# Binding the exposed sheet of a ribonuclease P protein

The binder covers a β-sheet face on the ribonuclease P protein component from Acidobacteriota. This surface offers a hydrophobic patch, a free strand edge and, beside that edge, a positively charged helix. The 63-residue minibinder lays its first helix across the sheet and pairs its own strand with the edge.

Target sequence: MRKPSEFRCVYEHGKRFEGRFVTVFLLPSETSFQRLGITASKKAIGNAVQRNRAKRLLRESFRLSRSELNDLDGKYDWVLNARRSLLRVKLDQPLDEFRKILEKVKNNELKLNKGEGNLVSAAK

Starting binder: SWEDLSDDEQLDLFVRMLKEARRLAREAAEGGGLSEEDERFFARLRAFLAFFFANHDFTWDFD

Co-folded model of the target and the binder:
């Protein structure tokens, strides 16, 4: 039976977003709010100071995007994996990248929703 | 071996196992308990998590 397997594969690919500084994996949240998990590989990133800086940049990117996150219809567990390129940049580049990933998530929600209210962005 | 997976492949496996664990836990809570196959899955999950957290500095953060 290949069709159910192919169907699952399509769903799984649609929940991963790759960027230059971060890879994002989404799960539906089991809570009523957005939840963040952050990881930095010891092999890919390096020592504890480097890992803590990388994770701090991603945590800040997530926190500063609170308005955009609140505009989403769904609540998700956001699993962010820091990539090595993150070590060489300041906050504005990973923040911009994360917000573009958020736009992709929002666009995916709009494609799945058929209600009129879901097609109109709330003013903030 | 899990060591042969890239970081992204390890993360993908982590997310897939988390999704399956949540599904099984929900079904068990609804009155089924865990089958012997399900218990083997959770044993493998625990072993994978020990590997994963040894290689990744992972944290859940609050909003």
């Amino acid at each position: 039976m290949r069709k159910p397997s192919e169907f699952r594969c399509v769903y799984e690919h649609g929940k991963r977003f790759e960027g230059r500084f971060v890879t994002v994996f989404l799960l539906p949240s089991e809570t009523s709010f957005q939840r963040l998990g952050i990881t930095a590989s010891k092999k890919a990133i390096g020592n504890a100071v480097q890992r803590n800086r990388a994770k701090r940049l991603l945590r800040e990117s997530f926190r500063l995007s609170r308005s955009e996150l609140n505009d989403l219809d769904g609540k998700y567990d956001w699993v962010l994996n820091a990539r090595r390129s993150l070590l060489r940049v300041k906050l504005d580049q990973p923040l911009d990248e994360f917000r573009k990933i958020l736009e992709k998530v929002k666009n995916n929600e709009l494609k799945l929703n058929k209600g009129e209210g879901n097609l109109v962005s709330a003013a903030k | 071996s899990w060591e042969d997976l890239s970081d992204d492949e390890q993360l993908d496996l982590f997310v897939r196992m988390l999704k399956e664990a949540r599904r099984l836990a929900r079904e068990a809570a609804e009155g089924g308990g865990l089958s012997e196959e399900d218990e083997r899955f959770f044993a493998r999950l625990r072993a994978f998590l020990a590997f994963f957290f040894a290689n990744h500095d992972f944290t859940w953060d609050f909003d």

All structures and binding outcomes here are computational estimates, and none has been measured.

## The paired strand and its surroundings

The first design makes Asp61→Gln. The binder's Asp61 pairs backbones with target Leu36 and forms a salt bridge with target Arg59. In predicted binding, the mutation leaves the binder on par with the starting design. Glutamine keeps the pairing, hydrogen-bonds to Arg59 and touches target Ile38, which may offset the lost salt bridge.

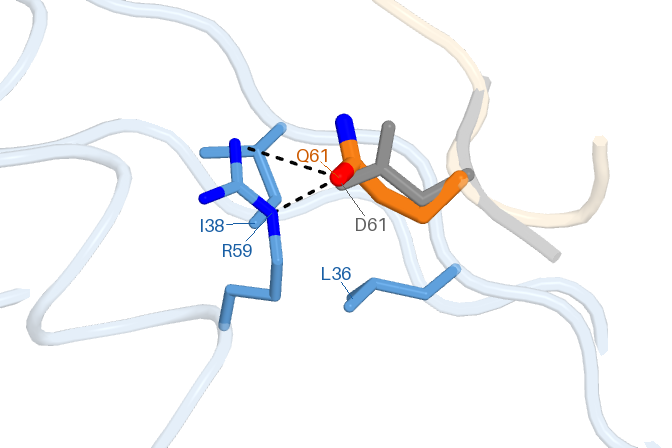
Asp61→Gln, with the old side chain gray, the new one orange, and target Leu36, Ile38 and Arg59 blue. Dashes in these pictures mark polar contacts in a single prediction; the discussion ignores those that don't recur across predictions.

Thr59→Leu replaces a residue that pairs with target Ile38 and hydrogen-bonds to target Lys55. The modelled complex is looser than with the starting design. The backbone pairing survives, so the likely cost is the hydroxyl that bonded to Lys55.

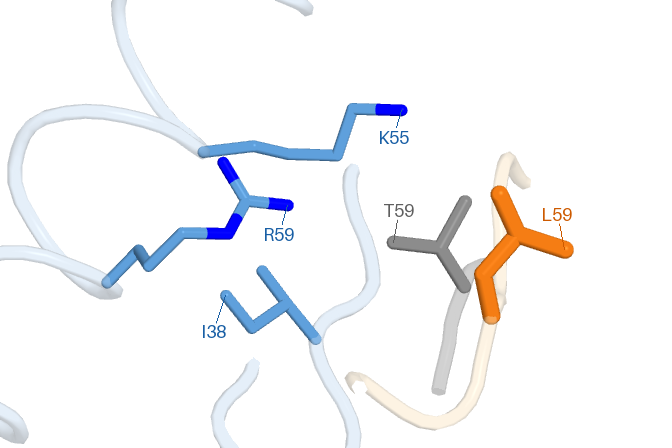
Thr59→Leu beside target Ile38, Lys55 and Arg59.

Next comes Asp8→Glu + Phe41→Tyr + Asp61→Tyr. Asp8 contacts target Arg16, Thr23 and Asn81, Phe41 has no stable partner, and Asp61 bridges to target Arg59. This binder is predicted to grip better and becomes the best design so far. Tyr61 lies against target Leu36, Ile38 and Arg59, binder Asp63 takes over the salt bridge, and Glu8 loses those three contacts. The ring's broader packing may explain the gain, but no mutation is isolated.

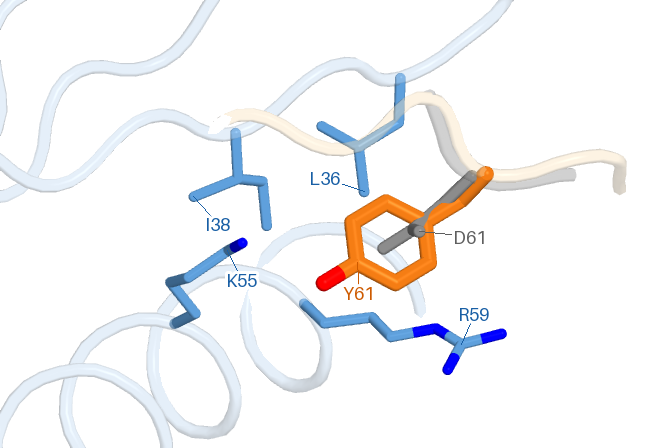
Asp61→Tyr beside target Leu36, Ile38, Lys55 and Arg59.

Phe58→Val shrinks a side chain resting on target Gly37, Ile38 and Thr39. In predicted binding, the result is superior to the best design so far, and Val58 is carried forward with the previous three mutations. Valine touches only Thr39, and Asp63 loses its salt bridge, so the contacts do not explain the gain. Valine's preference for β-strands may contribute.

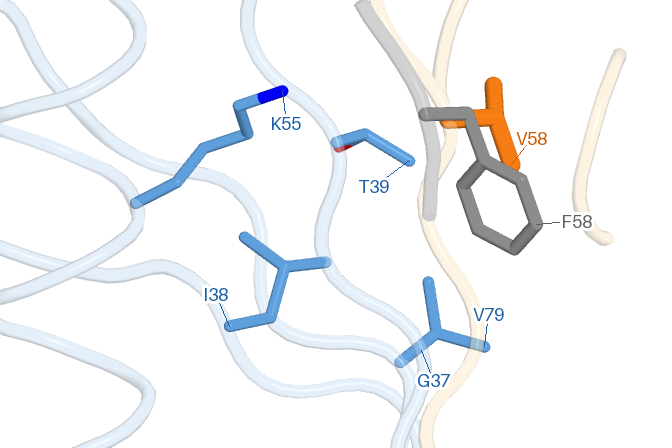
Phe58→Val near target Gly37, Ile38 and Thr39.

Asn55→Tyr + His56→Arg + Tyr61→Asp alters a backbone partner of target Lys42, a residue resting on target Ser41, and the ring beside target Arg59. The complex is expected to be far looser than with the best design so far. Arg56 bonds to target Thr39 and Asn81, and Asp61 bridges to Arg59, but the binder shifts and loses backbone bonds to target Ala40 and Lys42. That fraying probably outweighs the new bonds.

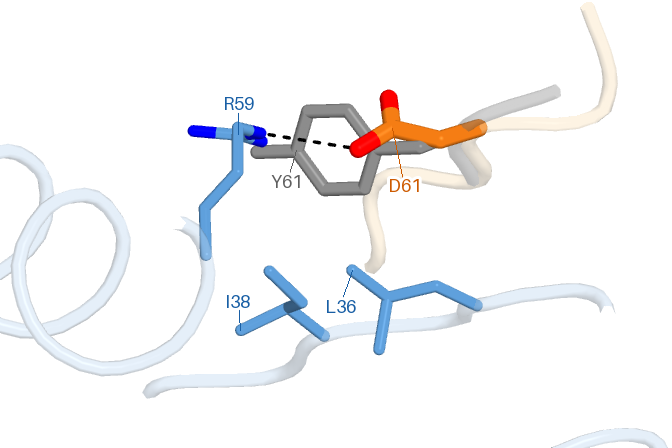
Tyr61→Asp beside target Leu36, Ile38 and Arg59.

## Where helix and strand cover the sheet

In Arg22→Thr + Asn55→Val + Phe62→Gly, the old Arg22 touches target Leu27, bonds to the backbone of Pro28, and forms salt bridges with Glu30 and Asp77. Binder Asn55 pairs with target Lys42, while Phe62 has no lasting contact. The predicted grip is far worse than that of the best design so far. No reliable bound arrangement emerges. Losing the arginine's network is a plausible cause, though the other mutations may contribute.

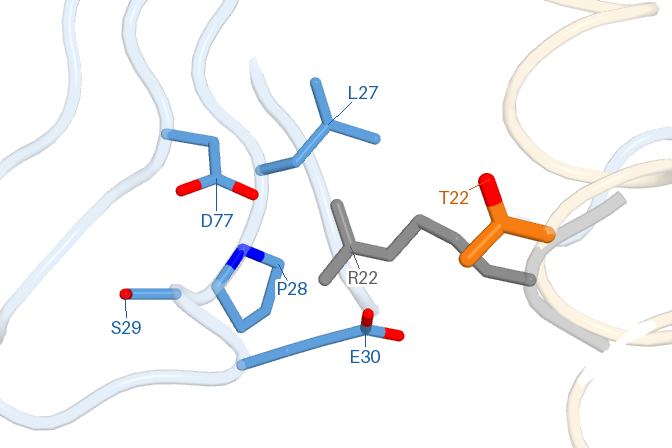
Arg22→Thr, laid onto the earlier design's pose, near target Leu27, Pro28, Glu30 and Asp77.

Leu11→Asp + Lys19→Leu + Trp60→His changes three packing residues: Leu11 lies on target Phe25 and Asn81, Lys19 on Leu27, and Trp60 on Leu36, Gly37 and Val79. In computed binding, this design is far inferior to the best so far. It cannot be placed with confidence. A charge against Phe25 and a smaller, more polar ring at position 60 could both undermine the hydrophobic contact.

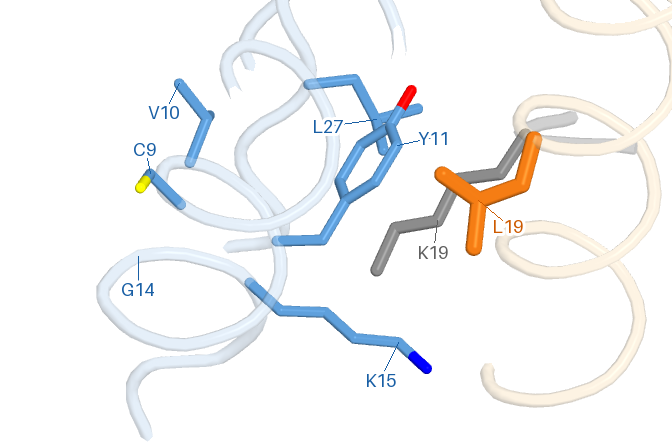
Lys19→Leu with target residues including Tyr11, Lys15 and Leu27.

Leu11→Met + His56→Tyr + Asp63→Ser changes the same leucine, the histidine on target Ser41, and a terminal residue now without a stable partner. The modelled complex is far looser than with the best design so far. Met11 keeps leucine's partners and adds target Thr39, Tyr56 adds target Ala40, and Ser63 only grazes the surface. These contacts leave the loss unexplained.

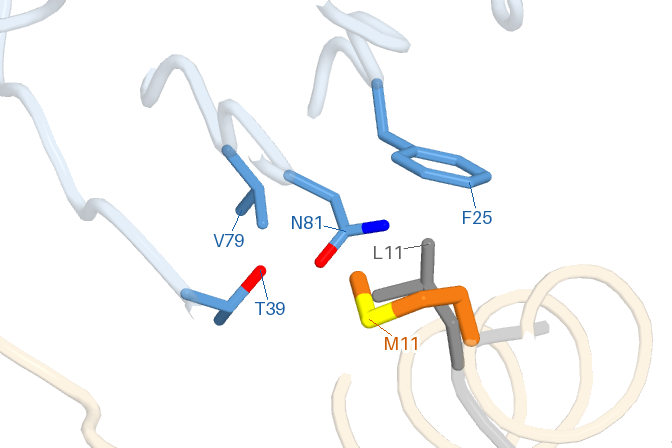
Leu11→Met among target Phe25, Thr39, Val79 and Asn81.

Thr59→Glu puts an acid in place of the hydroxyl bonded to target Lys55. This binder is predicted to grip worse than the best design so far, although Glu59 keeps the backbone pairing and forms a salt bridge with Lys55. Since leucine also loses ground here, the position may prefer a short, β-branched residue that steadies the strand.

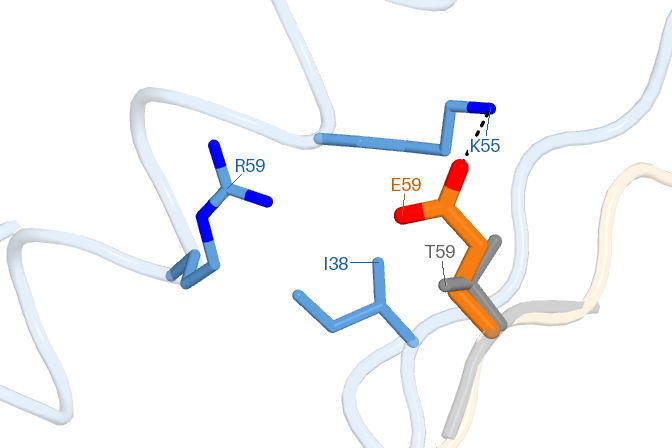
Thr59→Glu beside target Ile38, Lys55 and Arg59.

Leu18→Trp enlarges a helix residue that only brushes target Val79. In predicted binding, it makes the binder inferior to the best design so far. Tryptophan reaches target Leu27, Asp77 and Val79, so more contact is not automatically better. Its bulk may crowd the site where binder Arg22 meets Asp77.

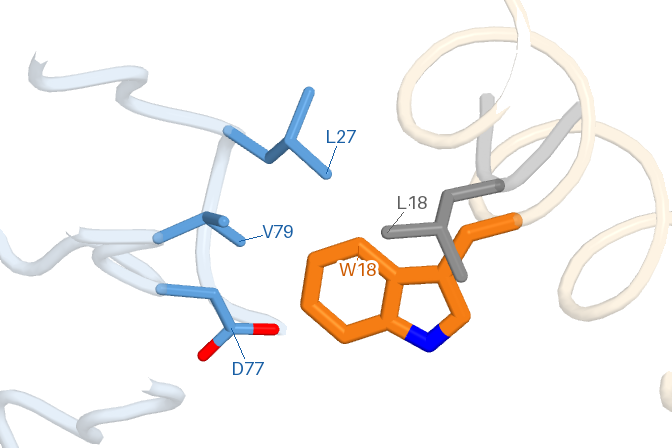
Leu18→Trp against target Leu27, Asp77 and Val79.

## The polar start of the first helix

In Asp7→Phe + Arg16→Lys + Asp63→Gly, only the old Asp7 has stable contacts, hydrogen-bonding to target Ser41 and the backbone of Ala44. The complex is expected to be far looser than with the best design so far. Its arrangement is uncertain, and suspicion falls on the loss of those hydrogen bonds.

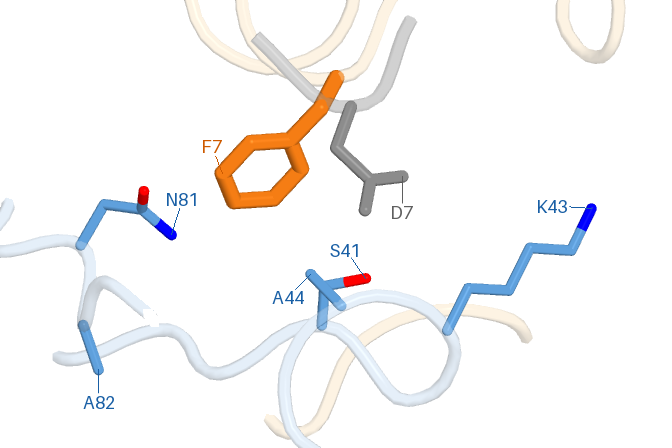
Asp7→Phe near target Ser41, Lys43, Ala44, Asn81 and Ala82.

Glu8→Lys reverses a charge that, in the best design so far, bridges to target Arg16 while lying near target Glu18. The predicted grip is about the same. Lysine bridges to Glu18 and lies near Arg16, apparently exchanging one balance of attraction and repulsion for another.

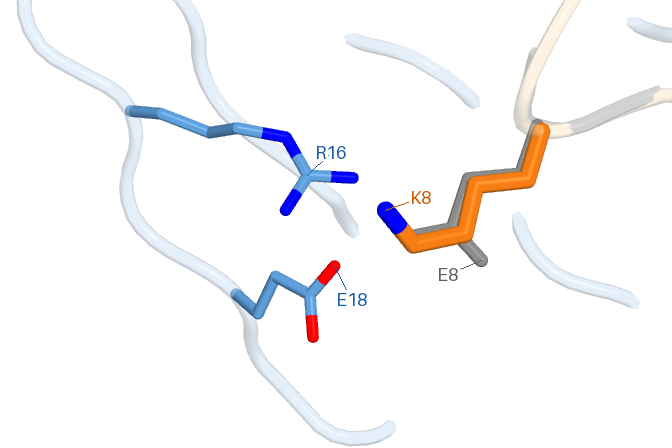
Glu8→Lys beside target Arg16 and Glu18.

Glu8→Asn removes the charge facing that same pair. In computed binding, this design is on par with the best so far. Asparagine finds no lasting partner, suggesting that position 8 contributes little overall. Glu8 stays.

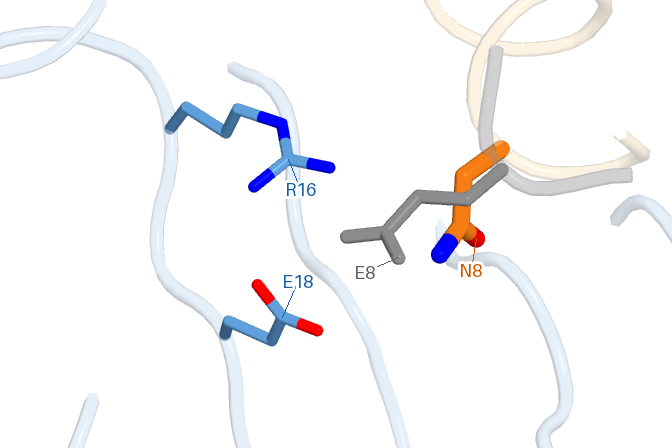
Glu8→Asn beside target Arg16 and Glu18.

Asp7→Phe now comes alone, replacing the carboxylate bonded to target Ser41 and Ala44. The modelled complex is far looser than with the best design so far. Again there is no dependable placement, so this mutation suffices for a large loss. The site probably needs a small hydrogen-bond acceptor, a role that a phenyl ring cannot fill.

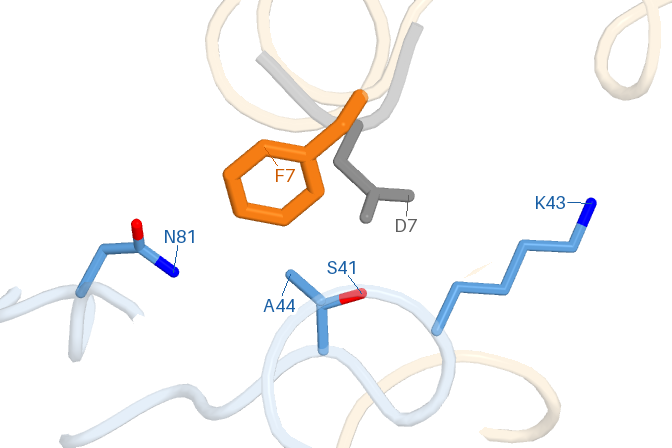
Asp7→Phe near target Ser41, Lys43, Ala44 and Asn81.

## The acidic rim

Arg22→His shortens the side chain spanning target Leu27, Pro28, Glu30 and Asp77. This binder is predicted to grip worse than the best design so far. Histidine touches and hydrogen-bonds to Glu30 alone, perhaps lacking the reach to cover the rest.

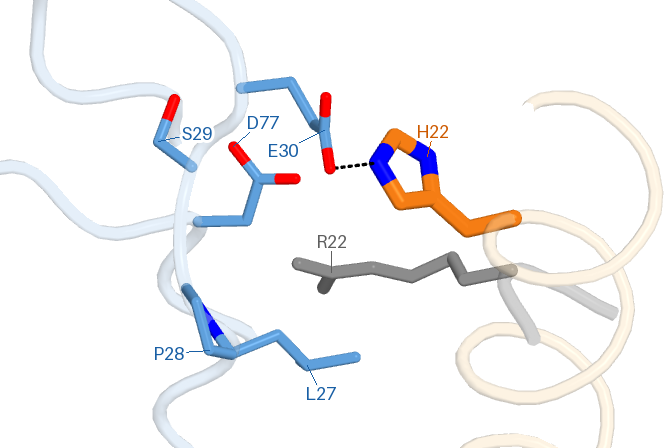
Arg22→His near target Leu27, Pro28, Glu30 and Asp77.

Arg22→Tyr puts a neutral ring in place of that same arginine and its two salt bridges. In predicted binding, the design is on par with the best so far, and Arg22 stays. Tyrosine rests on target Leu27 and Asp77 and hydrogen-bonds to the latter. Reaching these two residues may therefore matter more than carrying a charge.

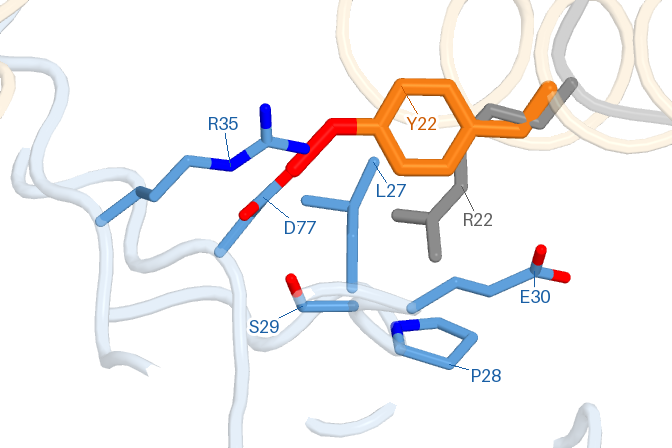
Arg22→Tyr near target Leu27, Glu30, Arg35 and Asp77.

## The whole interface

The best design overall carries Asp8→Glu + Phe41→Tyr + Phe58→Val + Asp61→Tyr. It is predicted to bind better than the start, with a confidently modelled interface.

Final binder: SWEDLSDEEQLDLFVRMLKEARRLAREAAEGGGLSEEDERYFARLRAFLAFFFANHDVTWYFD

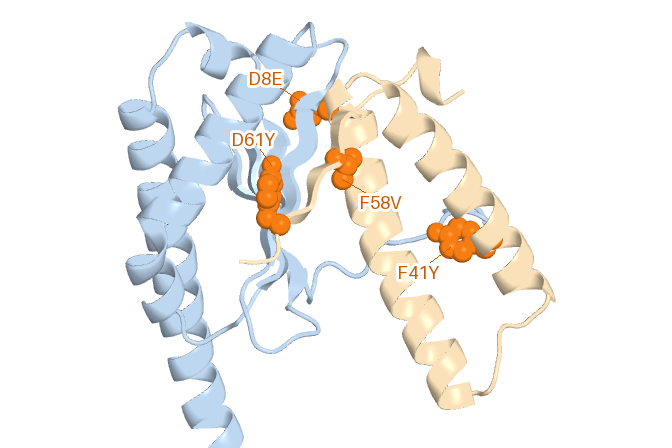
The final complex, with the target pale blue, the binder pale orange and the mutated side chains as orange spheres.

The predictions favor a binder whose residues 55, 57, 59 and 61 pair backbones with target Lys42, Ala40, Ile38 and Leu36. Along this strand they prefer β-branched Val58 and Thr59. Tyr61 packs broadly, though its benefit appears only alongside other mutations. Asp57, never varied, forms salt bridges with target Arg51 and Lys55.

On the helix, they favor a small acceptor such as Asp7, and a long hydrogen-bonding residue at 22, arginine or tyrosine, that reaches target Leu27 and Asp77. Binder Leu11, Val15, Lys19 and Trp60 cover the hydrophobic patch, although their separate contributions are untested. Position 8 tolerates either charge or none.

The predictions argue against phenylalanine at 7, tryptophan at 18, histidine at 22, longer side chains at 59, and changes that fray the strand pairing. On this surface, an added contact or salt bridge does not by itself mean tighter predicted binding.